Nanobody design against a DUF6156 family protein

The target was a DUF6156 family protein from Derxia.

Target sequence: MTVTTDTPVLRHFVTYTGVKLPLKLLDEVPESGLSNRNTFFRGWFDAEERVVKIEKSVYGEVELRHSYDYHPNGRVAKAVIELADEQTTVMTFDEDGGLLSSETSETDED

Starting nanobody, numbered sequentially along the chain: QVQLVESGGGLVQAEGSLRLSCLVSGDIPGGPTLGWYRQAPGKQREFVARITDKGDTKYADSVRGRFTISKDNSKKTLYLQMGSLQPEDTAVYYCRLLATIIYWGQGTQVTVSS

Computed backbone of the complex, before any changes:
């Protein structure tokens, strides 16, 4: 085994689909394809090609950020959801995808 | 699938009142924040009011004292009570929900005649 890196790979996308976490990013574009786009998505992927972080960029500002941790079986174990600099939700899931907890806070100090 | 459907818009004379509703259907993960935005002809969409999961409210300065945001969790419905309406309040009003992603309704037209 040569040197392995923990650094996730950044890729860019036009949109997403799905109602479950993690969001499935669609229509991958190279960075050069972003110059005229008001809205696009950044996705960071681990060595197993699972998305670990998503950002939605709208007019140069991050409107949405998801961060994911996974169970060994590849299903989401934890999601941190940050929306519009207004709200953060931390969700945890069992190995079958069942929601175990969901805690929401304002972006300000509690 | 989460859907937001606004209703209650229409034509009203200045100084009149109107109540908008936004029905939220589907499974709502997390502790959602709900809000109202509006877009007048030739302008960018602007914030009107929002209510957090805990019931805390915030209003744009232009509507403070005239509009009241509320919700009924049992009916999955967000409300905007608009009073003392002026022609400048004419706009398409949109419902917004912050959950795992940001959801928008299709909007309802409010027209205030002089």
């Amino acid at each position: 085994m040569t040197v392995t890196t923990d650094t996730p790979v950044l890729r860019h996308f036009v949109t997403y689909t799905g109602v479950k976490l993690p969001l499935k990013l669609l229509d991958e574009v190279p960075e050069s394809g972003l110059s005229n786009r008001n809205t696009f998505f950044r996705g960071w992927f681990d060595a197993e090609e699972r998305v670990v972080k998503i950002e939605k960029s709208v007019y140069g500002e991050v409107e949405l950020r998801h961060s994911y941790d996974y169970h060994p079986n590849g299903r989401v174990a934890k999601a941190v959801i940050e929306l519009a600099d207004e709200q953060t939700t931390v969700m945890t899931f069992d190995e079958d995808g069942g929601l175990l907890s969901s805690e929401t806070s304002e972006t300000d100090e509690d | 699938q989460v859907q937001l459907v606004e209703s209650g818009g229409g034509l009203v004379q200045a100084e009149g009142s109107l109540r908008l509703s936004c029905l939220v259907s589907g499974d709502i993960p997390g502790g959602p924040t709900l809000g109202w935005y509006r877009q007048a002809p030739g302008k960018q969409r602007e914030f009107v009011a929002r209510i957090t999961d805990k019931g805390d409210t915030k209003y744009a300065d232009s509507v403070r004292g005239r509009f009241t945001i509320s919700k009924d969790n049992s009916k999955k419905t967000l409300y905007l009570q608009m009073g003392s309406l002026q022609p400048e309040d004419t706009a398409v009003y949109y419902c917004r929900l912050l959950a795992t992603i940001i959801y928008w309704g299709q909007g309802t037209q409010v027209t205030v005649s002089s």

All structures and effects on binding described here were predicted by computation, and none was measured in a laboratory.

The first mutant changed the binder's glycine 30 to glutamate, threonine 52 to leucine and alanine 99 to asparagine, and was predicted to diminish binding. The original residues had only grazed the target: Gly30 in CDR1 at Ser102, Thr52 in CDR2 at Glu106, and Ala99 in CDR3 at Ile81, Leu83 and Gln87. The mutant could not be placed reliably, and no single mutation could be blamed. The starting design remained the running best.

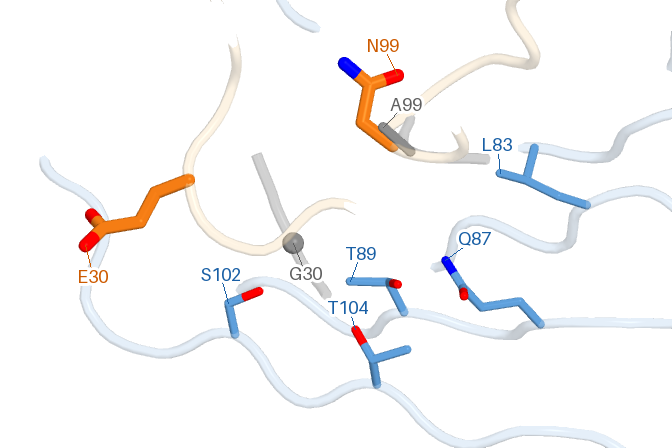
Alanine 99 to asparagine and glycine 30 to glutamate, with old side chains gray, new ones orange, and target residues including Leu83, Gln87 and Ser102 blue. In every panel, a dashed line is a polar contact in that particular model; only those that persist from model to model count as bonds in the text.

Changing threonine 52 to tyrosine alone was also predicted to diminish binding. A large aromatic side chain replaced a small one at the edge of the target's Glu106, but without a dependable model of the complex, contacts could not explain the loss.

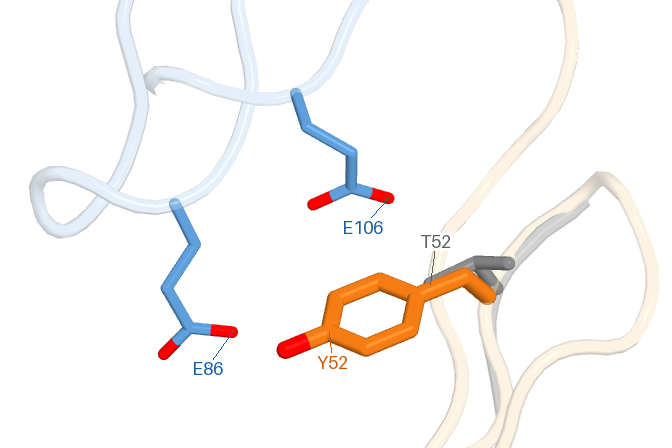
Threonine 52 to tyrosine, overlaid on the earlier pose beside target Glu86 and Glu106.

Together, threonine 33 to glutamine, arginine 96 to lysine and isoleucine 101 to methionine greatly diminished predicted binding. In CDR1, Thr33 had hydrogen-bonded to target Gln87. In CDR3, Arg96 had formed a salt bridge with target Glu86, and Ile101 had rested against target Tyr16, Leu23 and Leu64. Each mutation kept the general chemistry but altered reach or shape, which polar bonds often tolerate poorly. No clear binding mode emerged to show which mattered.

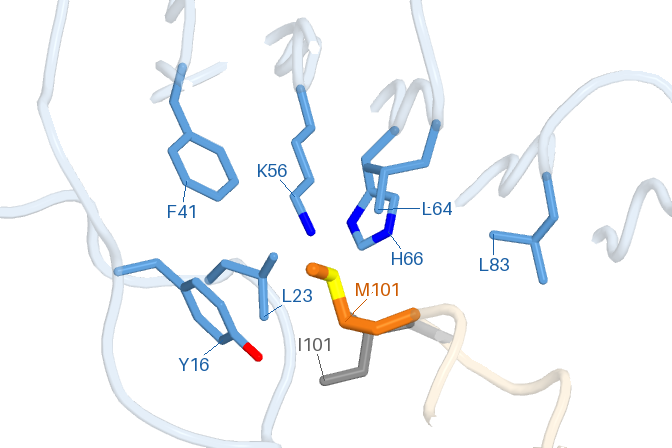
Isoleucine 101 to methionine among target Tyr16, Leu23, Phe41 and Leu64.

Glycine 30 to lysine was predicted to diminish binding. Glycine had just brushed target Ser102, and the mutant's placement was uncertain. Both charges had now appeared here in unfavorable mutants, suggesting that glycine's small size or flexibility mattered, although glutamate had not been tested alone.

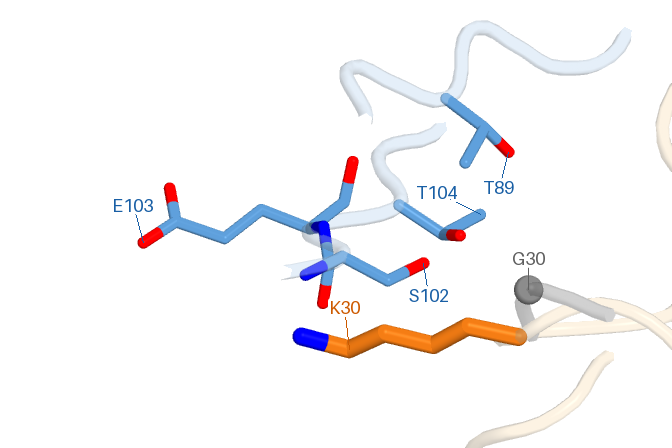
Glycine 30 to lysine, overlaid on the earlier pose near target Ser102, Glu103 and Thr104.

At the neighboring CDR1 position, glycine 31 to tryptophan diminished predicted binding too. Glycine had lightly touched target Gln87 and Thr104, whereas tryptophan found no lasting partner. The binder's Thr100 also lost its packing against target Ile81, so the bulky ring may have disturbed the seating of CDR3.

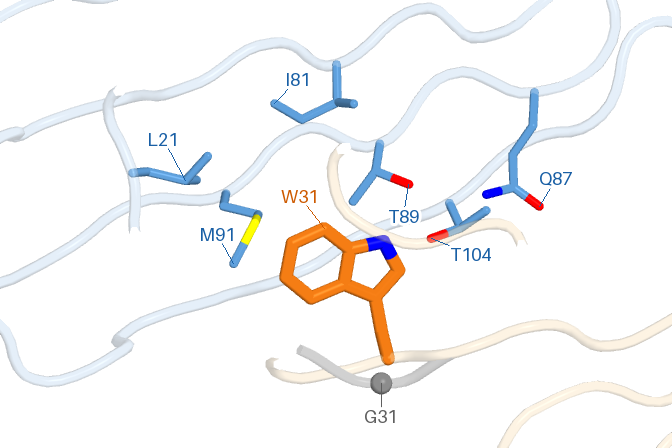
Glycine 31 to tryptophan near target Ile81, Gln87 and Thr104, with the old binder overlaid on the new pose.

A mutant combining glycine 31 to threonine, leucine 98 to tyrosine and threonine 100 to glutamine was predicted to diminish binding sharply. In CDR3, Leu98 had lain against target Leu83 and Gln87, while Thr100 had packed against target Leu21 and Ile81 and made a backbone hydrogen bond to His66. Larger side chains with polar ends may have fitted this mostly hydrophobic surface poorly, but the pose was unresolved and the mutations could not be separated.

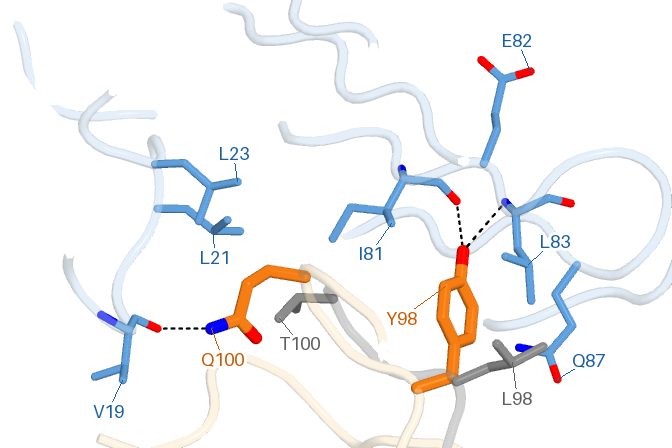
Threonine 100 to glutamine and leucine 98 to tyrosine beside target Leu21, Ile81, Leu83 and Gln87.

Predicted binding was greatly diminished by isoleucine 102 to serine. This CDR3 isoleucine had packed against target Glu63 and Leu83, and no convincing complex was found without it. Serine was probably too small and polar to cover the same strand surface.

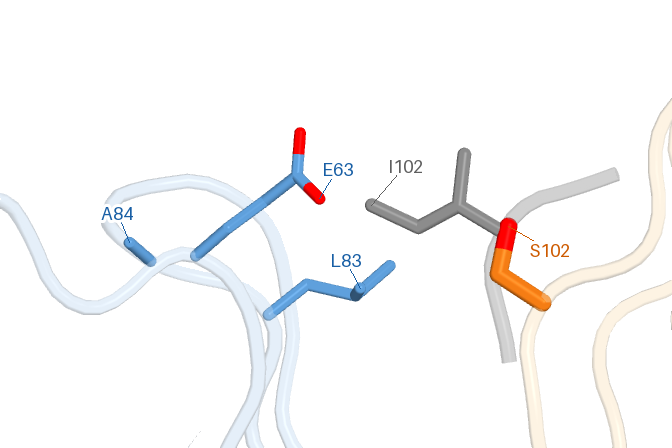
Isoleucine 102 to serine beside target Glu63, Leu83 and Ala84.

Leucine 98 to phenylalanine left predicted binding essentially unchanged. The ring kept the contacts with target Leu83 and Gln87 and also reached Leu64 and Ile81. There was evidently room for a larger hydrophobic residue, but the added contact brought no clear benefit, and the mutation was not kept.

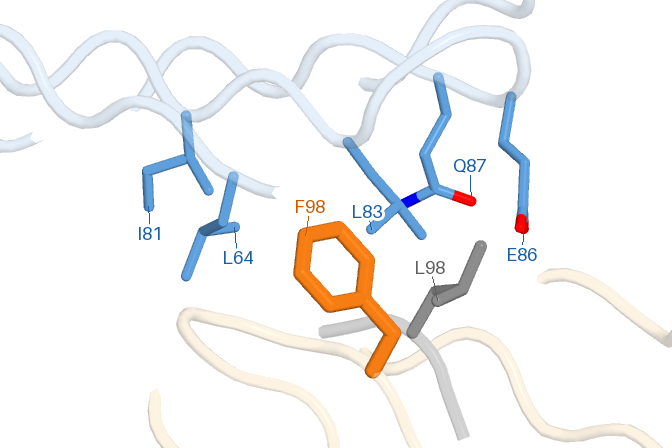
Leucine 98 to phenylalanine among target Leu64, Ile81, Leu83 and Gln87.

Mutating threonine 33 to histidine was predicted to diminish binding. Threonine had supplied the hydrogen bond to target Gln87. Histidine can also form such bonds, but its ring may not have suited the same spacing; the modelled complex was too uncertain to tell.

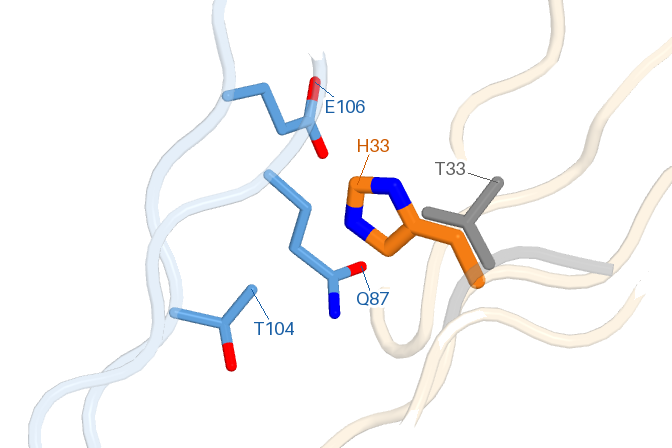
Threonine 33 to histidine near target Gln87, Thr104 and Glu106.

Arginine 96 to asparagine was predicted to diminish binding severely. The short, neutral amide could not reproduce arginine's salt bridge with target Glu86, and the binder had no well-defined position. This single mutation suggested that the charge pair anchored the interface.

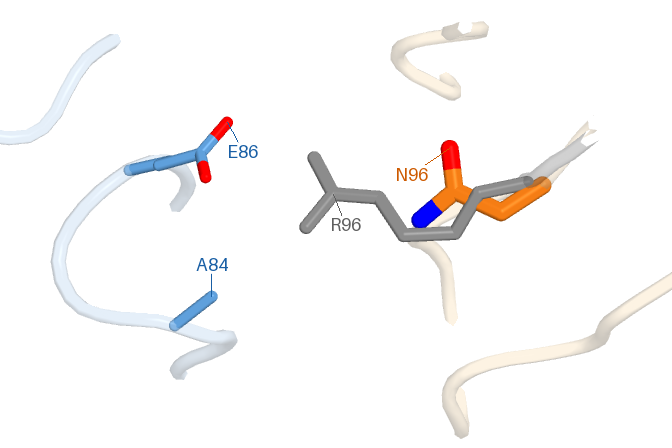
Arginine 96 to asparagine, overlaid on the earlier pose beside target Ala84 and Glu86.

Isoleucine 101 to valine was predicted to boost binding, and this mutant became the running best. Valine, one carbon smaller, met the same target residues as isoleucine: Tyr16, Leu23 and Leu64. The hydrophobic match was preserved, but the contacts did not explain the gain.

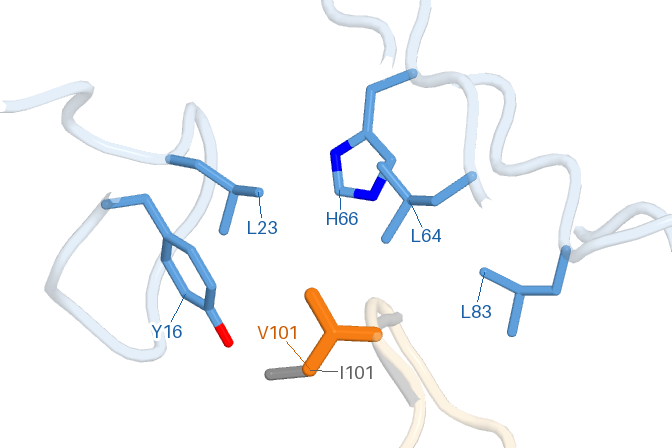
Isoleucine 101 to valine among target Tyr16, Leu23 and Leu64.

On that background, proline 29 to leucine greatly boosted predicted binding. In CDR1, proline had only skimmed target Val19 and Met91, whereas leucine settled against Leu21, Met91 and Phe93. Its longer, branched side chain probably buried a hydrophobic patch that proline could hardly reach, and freeing the backbone from the proline ring may also have helped. The running best now carried Leu29 and Val101.

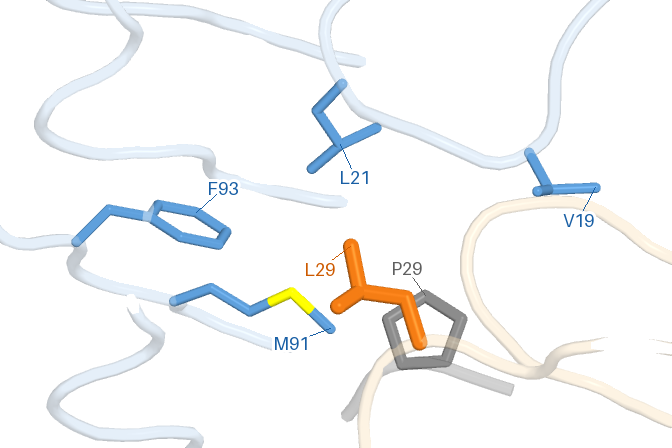
Proline 29 to leucine beside target Val19, Leu21, Met91 and Phe93.

In CDR2, aspartate 56 to serine was predicted to diminish binding. Neither residue made a consistent contact with the target, so the interface offered no explanation. Asp56 was retained.

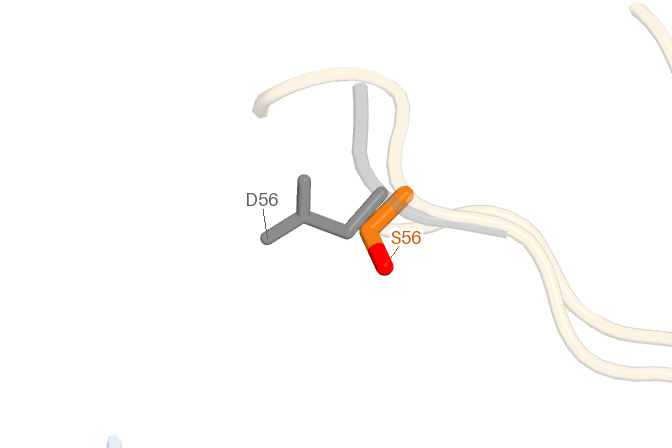
Aspartate 56 to serine, with no target residue near enough to be drawn.

The combination of threonine 52 to tyrosine, leucine 98 to valine and valine 101 to methionine was predicted to boost binding, and all three entered the running best. Tyr52 packed against and hydrogen-bonded to target Glu106, which threonine had scarcely reached. Val98 kept target Leu83 but gave up Gln87, while the longer Met101 added target Phe41 to Tyr16, Leu23 and Leu64. Elsewhere, the binder's Arg50 moved its salt bridge from target Glu106 to Glu86 and packed there, and its Thr100 gained contact with target Met91.

No one mutation could take the credit. Tyr52 alone had diminished the starting design's predicted binding, and Met101 had been part of a much poorer mutant, so their value may have depended on the surrounding residues.

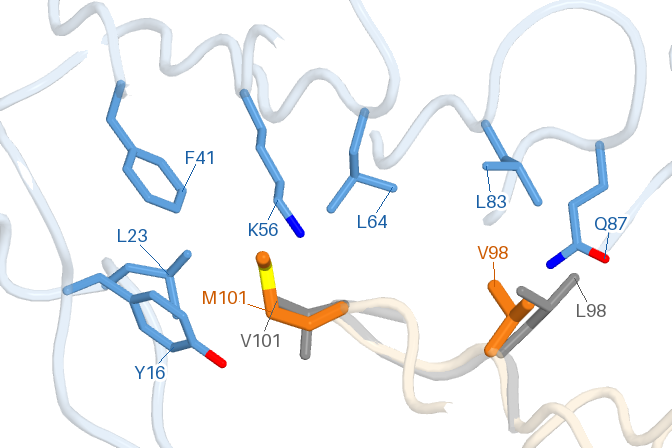
Valine 101 to methionine and leucine 98 to valine among target Tyr16, Leu23, Phe41, Leu64 and Leu83.

Valine 98 to arginine diminished predicted binding relative to this new running best. Valine had touched only target Leu83. Arginine kept that contact, packed against Glu86 and Gln87, formed salt bridges with Glu86 and Asp108, and hydrogen-bonded to Gln87. However, the binder's Thr33 lost its bond to target Gln87, and its Arg50 left target Glu86 for Asp108 and Asp110. Arginine seemed to compete for partners that were already well served.

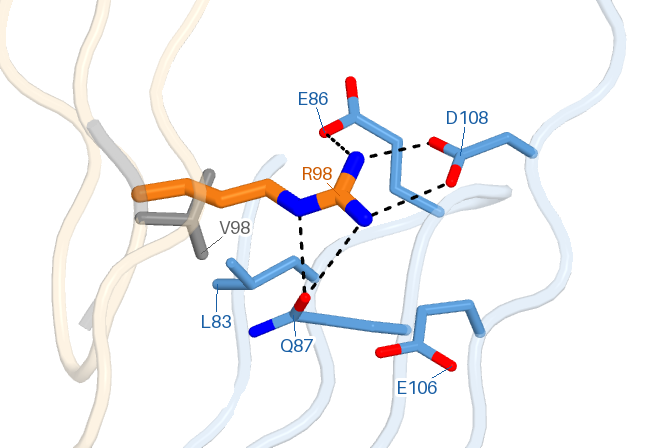
Valine 98 to arginine near target Leu83, Glu86, Gln87 and Asp108.

Leucine 29 to proline, tyrosine 52 to serine and threonine 100 to serine were together predicted to diminish binding greatly. Pro29 contacted target Val19 in place of Leu21, Met91 and Phe93. Ser52 no longer held target Glu106, and the binder's Arg50 paired with that glutamate again while losing its packing against Glu86. Ser100 kept the backbone bond to target His66 but, lacking threonine's methyl group, lost Leu21, Ile81 and Met91. Lost hydrophobic packing was a likely cause, consistent with the earlier single mutation at position 29.

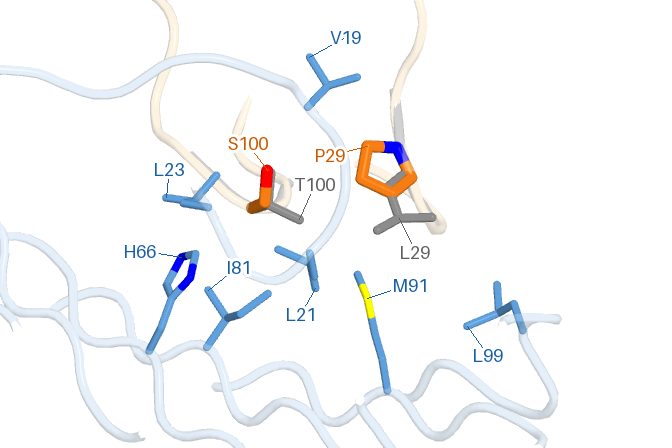
Threonine 100 to serine and leucine 29 to proline beside target Val19, Leu21, His66, Ile81 and Met91.

Changing arginine 96 to threonine, isoleucine 102 to alanine and tyrosine 103 to arginine, all in CDR3, sharply diminished predicted binding. Arg96 had paired with target Glu86, Ile102 had covered target Glu63, Leu64 and Leu83, and Tyr103 had made only glancing contact with target Tyr16. The mutant had no trustworthy pose. Its decline agreed with the single mutations at 96 and 102, while the effect of Arg103 remained unknown.

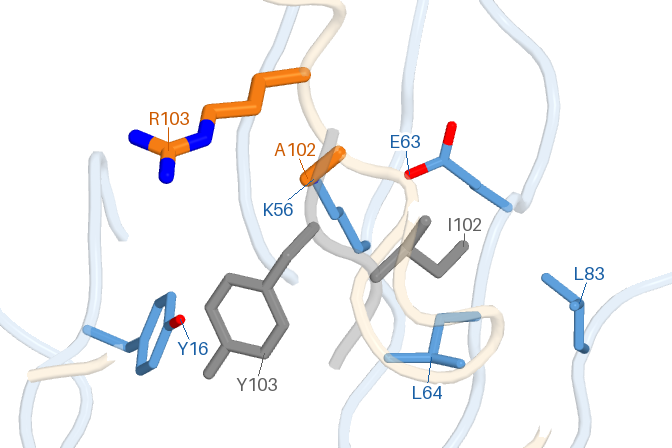
Isoleucine 102 to alanine and tyrosine 103 to arginine, overlaid on the earlier pose near target Tyr16, Glu63, Leu64 and Leu83.

The best design overall carried proline 29 to leucine, threonine 52 to tyrosine, leucine 98 to valine and isoleucine 101 to methionine. Together these were predicted to boost binding greatly over the start, and the interface was modelled with confidence.

Final nanobody: QVQLVESGGGLVQAEGSLRLSCLVSGDILGGPTLGWYRQAPGKQREFVARIYDKGDTKYADSVRGRFTISKDNSKKTLYLQMGSLQPEDTAVYYCRLVATMIYWGQGTQVTVSS

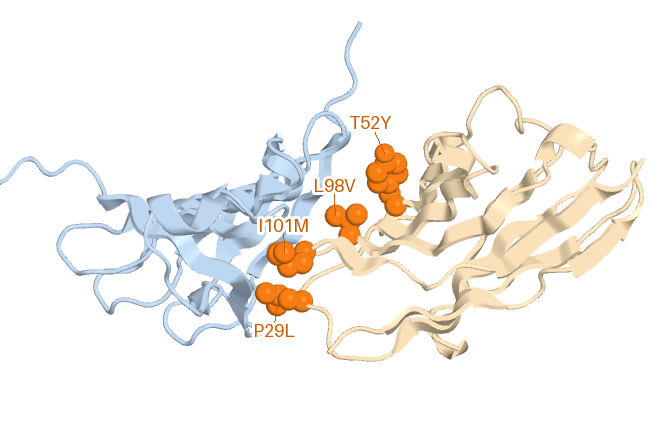
The whole final complex, with the target pale blue, the binder pale orange and side chains that differ from the start as orange spheres.

Overall, the predictions favored hydrophobic coverage of the target's strands and adjoining loop. The clearest gain came from leucine at binder position 29, against target Leu21, Met91 and Phe93, with the binder's Asp27 resting nearby on target Val19. In CDR3, the preferred residues were threonine at 100, which combined packing with a backbone bond to target His66; valine or methionine at 101, facing target Tyr16, Leu23 and Leu64; and isoleucine at 102, over target Glu63, Leu64 and Leu83. Position 98 accepted nonpolar side chains of several sizes against target Leu83.

Around that core, the predictions favored Arg96 for its salt bridge with target Glu86, shared in the best design with the binder's Arg50, and the small hydroxyl-bearing Thr33 for target Gln87. Tyr52 engaged target Glu106 but was favored only on the improved background, alongside Val98 and Met101. The predictions argued against large side chains at binder positions 30 and 31, arginine at 98, small residues at 102, loss of the charge at 96, and serine at 56. Additional contacts alone did not ensure stronger predicted binding, particularly when they displaced existing polar bonds.